# Designing a minibinder for a cyanobacterial helix-turn-helix regulator

This site asks one small protein to complement several kinds of chemistry: a nonpolar patch between helices, a row of glutamates beside it, and a loop presenting a tryptophan and polar backbone groups. The target is a helix-turn-helix transcriptional regulator from Cyanophyceae, and the binder has 67 residues in three helices.

Target sequence: MHTVAEAIRELMELQQMSVRKVSARIAEQHGGSPSGYTQQISRILNDPTYDPTLSTVQKILSALNVSLWQTKTPIEPSALSGEAIAQLTTRLDQLSADVADLKSEMSDLKRMLTTALQREPVSR

Starting binder: MSRRERRRRRAEIYIRRYLAFFIRQILEALASGNEEDARIFRARYRLLRSFAEQGKSEELLRAFLQQ

Backbone model:
Amino acid sequence: MHTVAEAIRELMELQQMSVRKVSARIAEQHGGSPSGYTQQISRILNDPTYDPTLSTVQKILSALNVSLWQTKTPIEPSALSGEAIAQLTTRLDQLSADVADLKSEMSDLKRMLTTALQREPVSR
Amino acid sequence: MSRRERRRRRAEIYIRRYLAFFIRQILEALASGNEEDARIFRARYRLLRSFAEQGKSEELLRAFLQQ
Repeated sequence: MHTVAEAIRELMELQQMSVRKVSARIAEQHGGSPSGYTQQISRILNDPTYDPTLSTVQKILSALNVSLWQTKTPIEPSALSGEAIAQLTTRLDQLSADVADLKSEMSDLKRMLTTALQREPVSR
Repeated sequence: MSRRERRRRRAEIYIRRYLAFFIRQILEALASGNEEDARIFRARYRLLRSFAEQGKSEELLRAFLQQ
């Protein structure tokens, strides 16, 4: 699963923290072996088939001074209706699918243009 | 629908609300030119979505309520 690795890598870049520094901070905060945490984090970052536990991810985030949640307040139900939230989530999923389709169409057009140019330049 | 299934669906709805909230935060940060905040909210969104897609919405909600 690439999404977890990408998110953790991005947060580490923003905080300018190496795997070694994150591992040391986790050990400081929670006990345990810095080298063991280094192995866990390296596996998360480099093995796309590894699914880390929520607990492991929360320890990494805590070392990066980030929470999965909005730290200021929980989301109040009255801020957005459940229906509006579901619609927004659905639209983002639809948009993601549309972008993927558009990228595929662009790739097809590029391939057709390249093939036409390679065969013989003809006035169109 | 069972009591367990109702609790799971309730958690999924709550986590979906959080996902939508983070999307809104990403868009607001980009509109304000605050790319660093947008990147942080996007990372949170990706992590939350990943665990929700694994069927762990109840675990996520429980962790939220205990923070």

All structures and binding effects here are computed, not measured, and may be mistaken. Mutations are always in the binder, and the residues they contact belong to the target. Each mutant is built on the current lead, initially the starting binder, and compared with it.

## The long loop and the acidic edge

The first mutant is R17I/R44H. R17, in helix 1, rests on target P77, while R44, in helix 2, lies against V66 and hydrogen-bonds to the S67 backbone. The pair is predicted to weaken binding greatly. The binder shifts: I17 meets L88 and L92, and H44 keeps the backbone bond but trades V66 for L68 and Q70. The long arginines may help position the binder along the loop, though their effects cannot be separated.

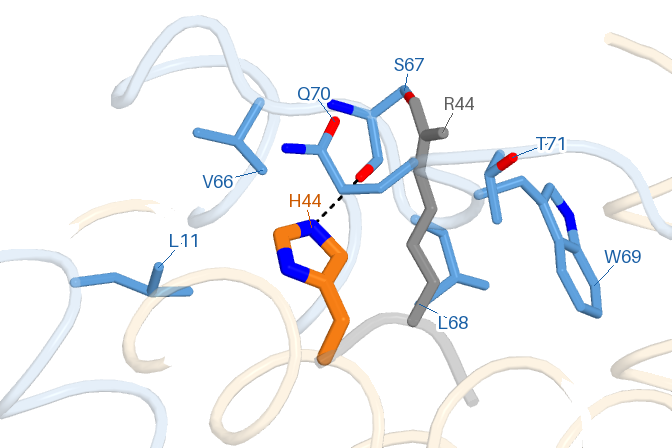
R44H near target V66, S67, L68 and Q70, with the old side chain gray, the new one orange and target residues blue. Each close-up shows one of several predicted models, with close polar atoms joined by dashes; the text counts only contacts that most of the models share.

R24E/F64T changes an arginine with no lasting contact and a helix 3 ring that lies on target W69. Predicted binding stays about level. E24 only grazes L80, and T64 still reaches W69, suggesting that this contact does not require a ring.

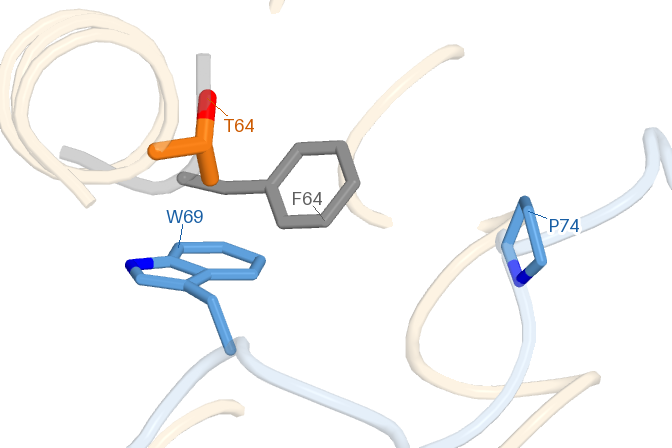
F64T beside target W69 and P74.

In I23F/R39K, I23 only brushes target L92, whereas R39 lies along E10 and L14 and forms salt bridges with E10 and E13. The mutant is predicted to destabilize the complex. The binder moves, F23 finds no stable partner, and K39 touches E10 without either salt bridge. Lysine may bridge glutamates less readily than arginine's broad guanidinium group, although F23 could also contribute.

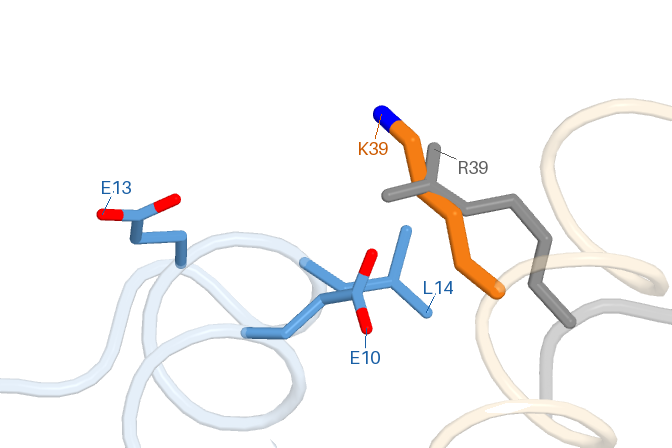
R39K with target E10, E13 and L14.

## The nonpolar patch

R16W/F51Q replaces an arginine resting on target I85 and a phenylalanine covering T53, L54 and V57. A large weakening of binding is predicted. In a shifted pose, W16 lands on L109 and M112, while Q51 only skims its surroundings. A polar amide probably covers this patch poorly, but the tryptophan may also draw the binder out of place.

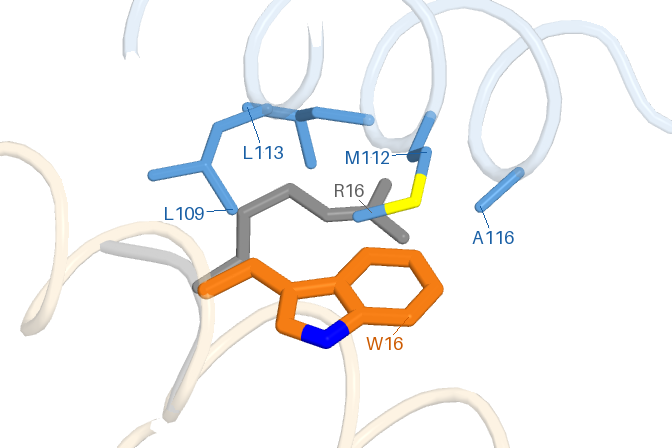
R16W near target L109, M112, L113 and A116, with the old binder superposed on the new pose.

Next comes L47I/F64Y. L47 sits among target V4, A7, V57, L61 and L68, and F64 lies on W69. This mutant is predicted to strengthen binding and becomes the current lead. Both new residues keep the same partners, and binder R46 loses its salt bridge to E10, so the contacts do not explain the gain. Isoleucine's branching may fit the pocket better, but neither mutation is tested alone.

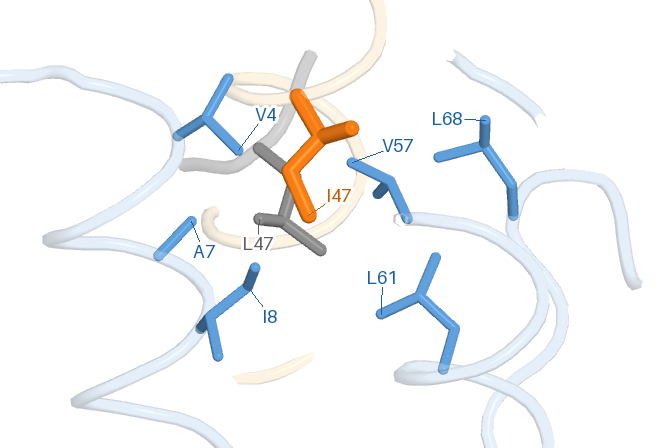
L47I among target V4, A7, I8, V57, L61 and L68.

## Helix 1 against the loop

R17Q/F21G alters residues that lie on target P77 and S78, and on I75, respectively. The predicted stability of the complex changes little. Q17 keeps its partners and adds hydrogen bonds to the S78 backbone. G21 hardly reaches I75, but binder Q25 now does, perhaps compensating for the missing ring.

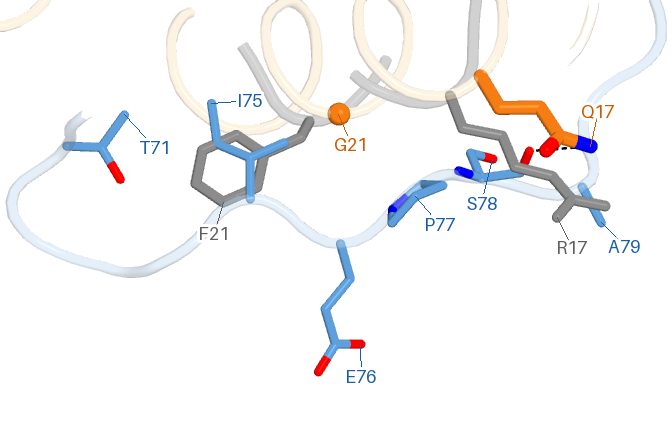
R17Q/F21G beside target I75, E76, P77 and S78.

In Y18E/A43V, the tyrosine spans target W69 and I75, and the helix 2 alanine faces A7 and L11. The mutations are predicted to weaken binding. E18 retains only W69, binder F21 loses I75, and V43 adds E10 to the alanine's contacts. A carboxylate may suit the nonpolar loop residues poorly, or valine may crowd a close helix contact.

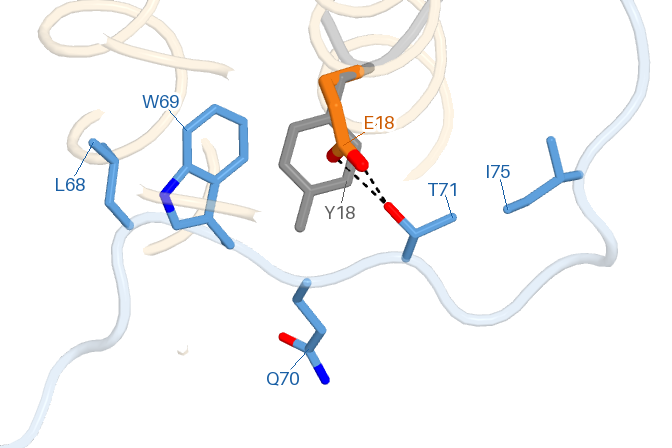
Y18E near target W69, Q70 and I75.

## The flanks of the central helix

E35I/Y45F changes a glutamate at the fringe of target K103 and a tyrosine leaning on L92. Binding is predicted to be essentially unaffected. I35 makes no consistent contact and F45 stays on L92, so the hydroxyl seems dispensable here.

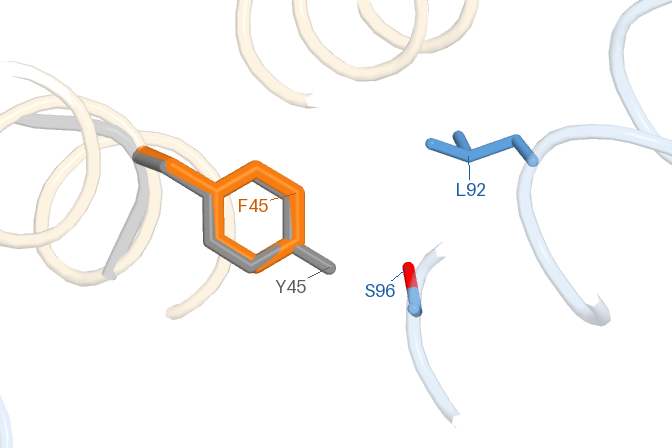
Y45F near target L92 and S96, with the old binder overlaid on the new pose.

L48R/E59K acts on L48, which nestles against target L68 and W69, and E59, which rests on L54. It is predicted to destabilize the complex severely. R48 keeps both neighbors and hydrogen-bonds to the L68 backbone, while K59 nearly leaves L54. Burying a charge at 48 may cost more than that bond repays, and the charge reversal at 59 could add to the penalty.

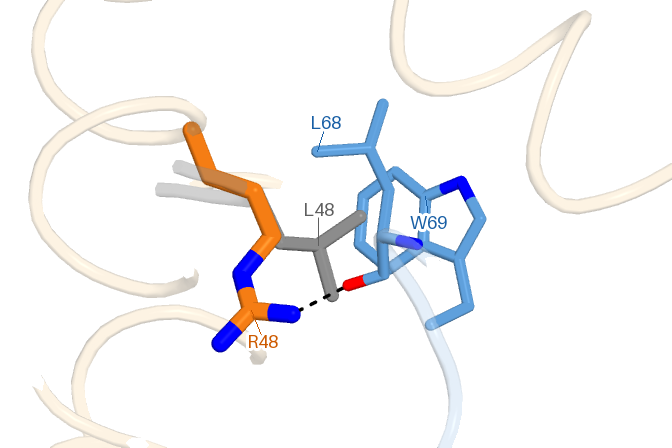
L48R against target L68 and W69.

With L27I/E36D, the original residues are peripheral: L27 brushes target L92 and L95, and E36 brushes L14. No clear change in binding is predicted. I27 and D36 remain marginal contacts, which probably explains the indifference.

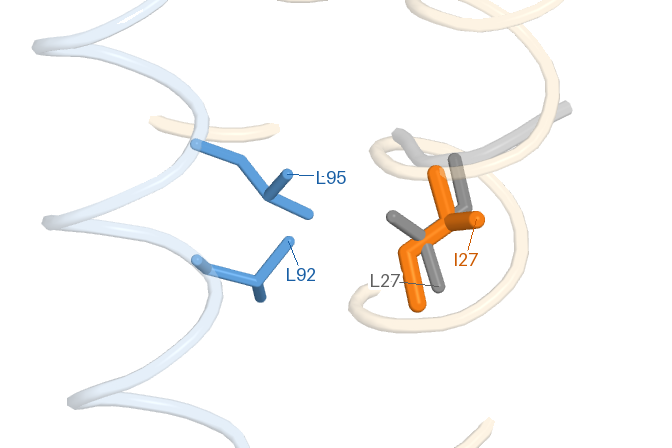
L27I near target L92 and L95.

## Around the tryptophan

F21A/L60M replaces the ring on target I75 and a leucine that spans L54 and W69. The complex is predicted to be about as stable as before. A21 loses steady contact and M60 holds only W69. As with glycine, the ring at 21 appears expendable.

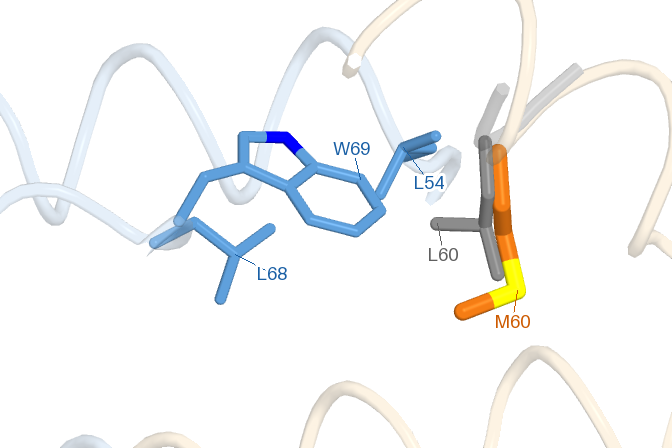
L60M with target L54, L68 and W69.

In R42Q/Y64H, R42 forms a salt bridge with target E10 and a hydrogen bond with S96, while Y64 lies on W69. Predicted binding holds roughly steady. Q42 has no regular partner, and H64 stays on W69. The R42 salt bridge apparently contributes little.

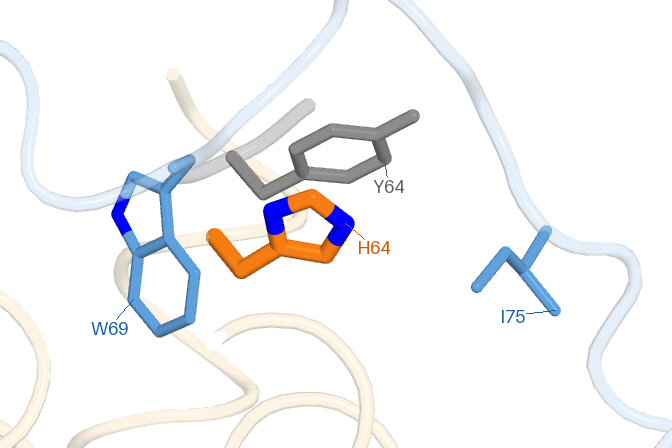
Y64H beside target W69 and I75.

S50W/Y64F enlarges a serine just within reach of target V4 and restores phenylalanine against W69. This too is predicted to leave binding much the same. W50 spreads over M1, V4 and D51 without evident benefit. The tolerance of F64 hints that L47I supplied the earlier gain, though W50 could mask a loss.

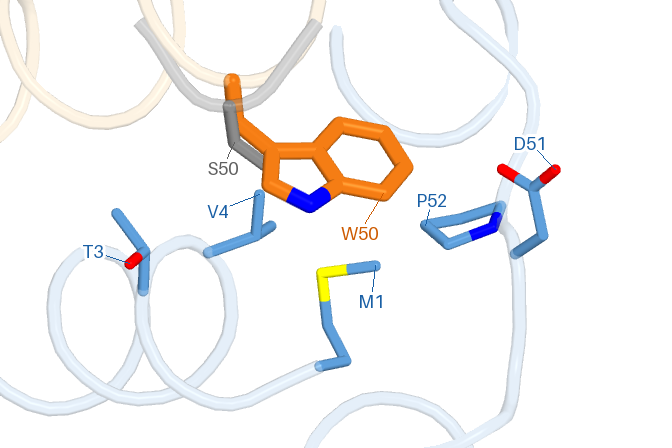
S50W near target M1, V4 and D51.

## Along the target's first helix and the adjoining loop

E36R/I40L changes the glutamate that grazes target L14 and an isoleucine resting on L11. The pair is predicted to stabilize the complex, and it becomes the current lead. R36 lies along L14 and hydrogen-bonds to its backbone and to Q15, while L40 moves onto L14. Binder F41 and R44 also engage Q70. Arginine's reach and positive charge plausibly suit the end of this acidic helix, but the credit belongs to the pair.

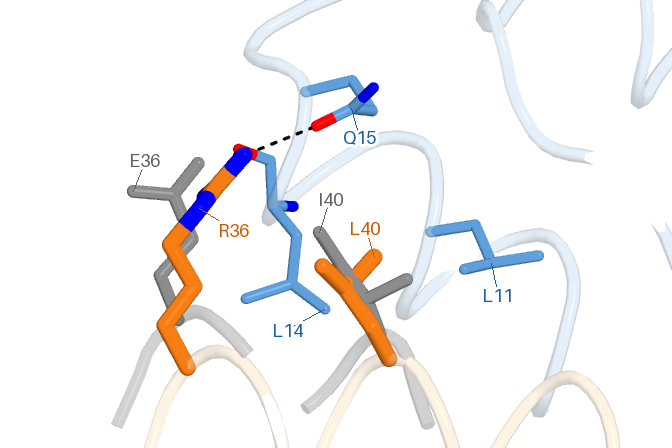
E36R/I40L with target L11, L14 and Q15.

In Y18Q/L60M, Y18 covers target W69 and I75 and hydrogen-bonds to the Q70 backbone, while L60 touches L54 and W69. Predicted binding is comparable to that of the current lead. Q18 keeps only the hydrogen bond, and M60 keeps both partners. Losing the ring is therefore unlikely to explain Y18E/A43V by itself, which points toward the charge or the valine.

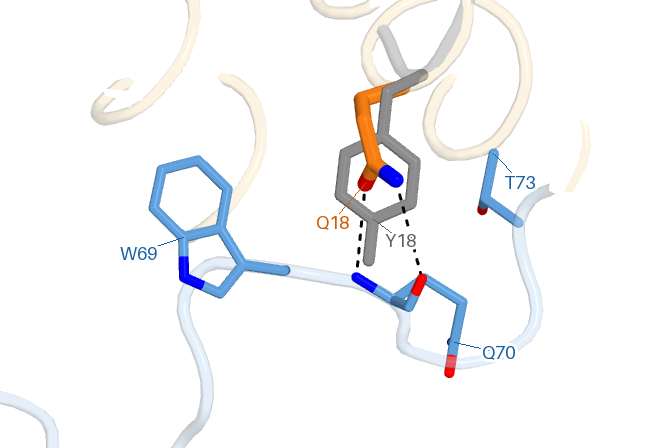
Y18Q near target W69, Q70 and T73, with the old binder superposed on the new pose.

F22Y/R42Y replaces a ring that skims target L68 and Q70 and the arginine bonded to E10 and S96. The complex is predicted to be neither clearly more nor less stable. Y22 hydrogen-bonds to the L68 and Q70 backbones, and Y42 lies on L92 and S96 and bonds to D93. Losses elsewhere, including binder L40's contact with L14, may offset these additions.

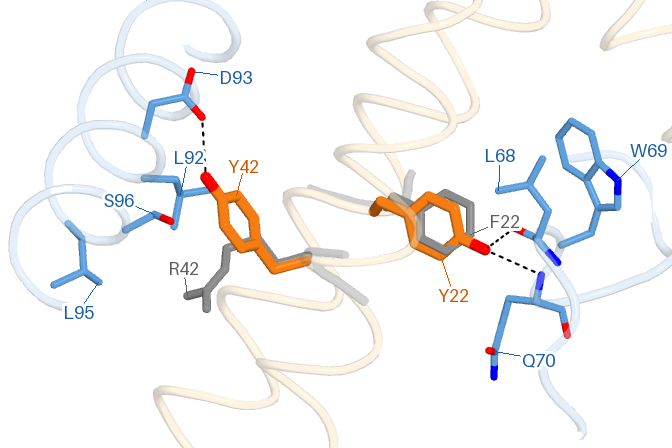
F22Y/R42Y with target L68, Q70, L92, D93 and S96.

R46K/L48V changes an arginine that rests on target T3 and pairs with E6, along with the leucine on W69. Little change in binding is predicted. K46 preserves both interactions, and V48 touches L68 and W69. Keeping a positive charge at 46 and a nonpolar group at 48 seems sufficient.

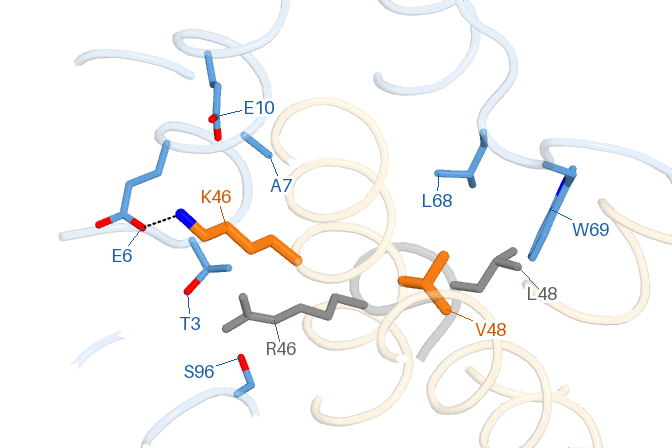
R46K/L48V with target T3, E6, L68 and W69.

## What the site favors

The best design carries E36R/I40L/L47I/F64Y. It is predicted to bind more strongly than the starting binder, with a confidently modelled interface.

Final binder: MSRRERRRRRAEIYIRRYLAFFIRQILEALASGNERDARLFRARYRILRSFAEQGKSEELLRAYLQQ

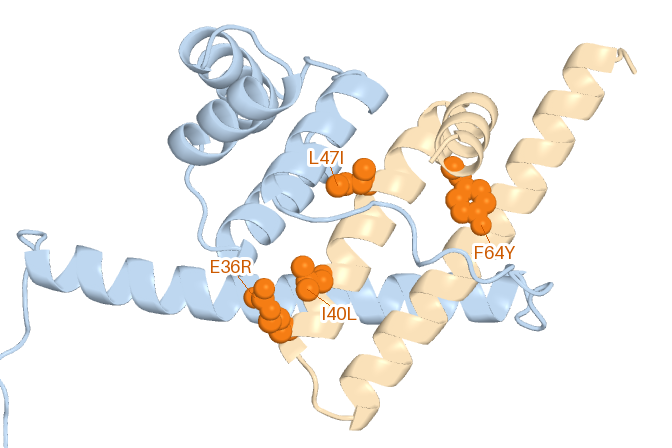
The final complex, with the target pale blue, the binder pale orange and side chains that differ from the start as orange spheres.

The predictions favor a nonpolar center on binder helix 2: small A43 against target A7 and L11, I47 in the pocket lined by V57, L61 and L68, leucine or valine at 48 against W69, and F51 over L54 and V57. Around it, they favor binder R39 at target E10 and E13, R36 with L40 at L14, a positive residue at 46 near E6, and R44 along the loop backbone. Binder positions 21, 42 and 64 accept varied side chains, and extra contacts at 22 or 50 bring no clear predicted gain.

Because mutations come in pairs, the cautions are tentative. The predictions disfavor charge at binder 48 or 18, a polar residue at 51, more bulk at 43, and shortening R39 or R44. They also disfavor the mutants with larger or newly hydrophobic side chains at 16, 17 or 23, each of which shifts the binder's pose.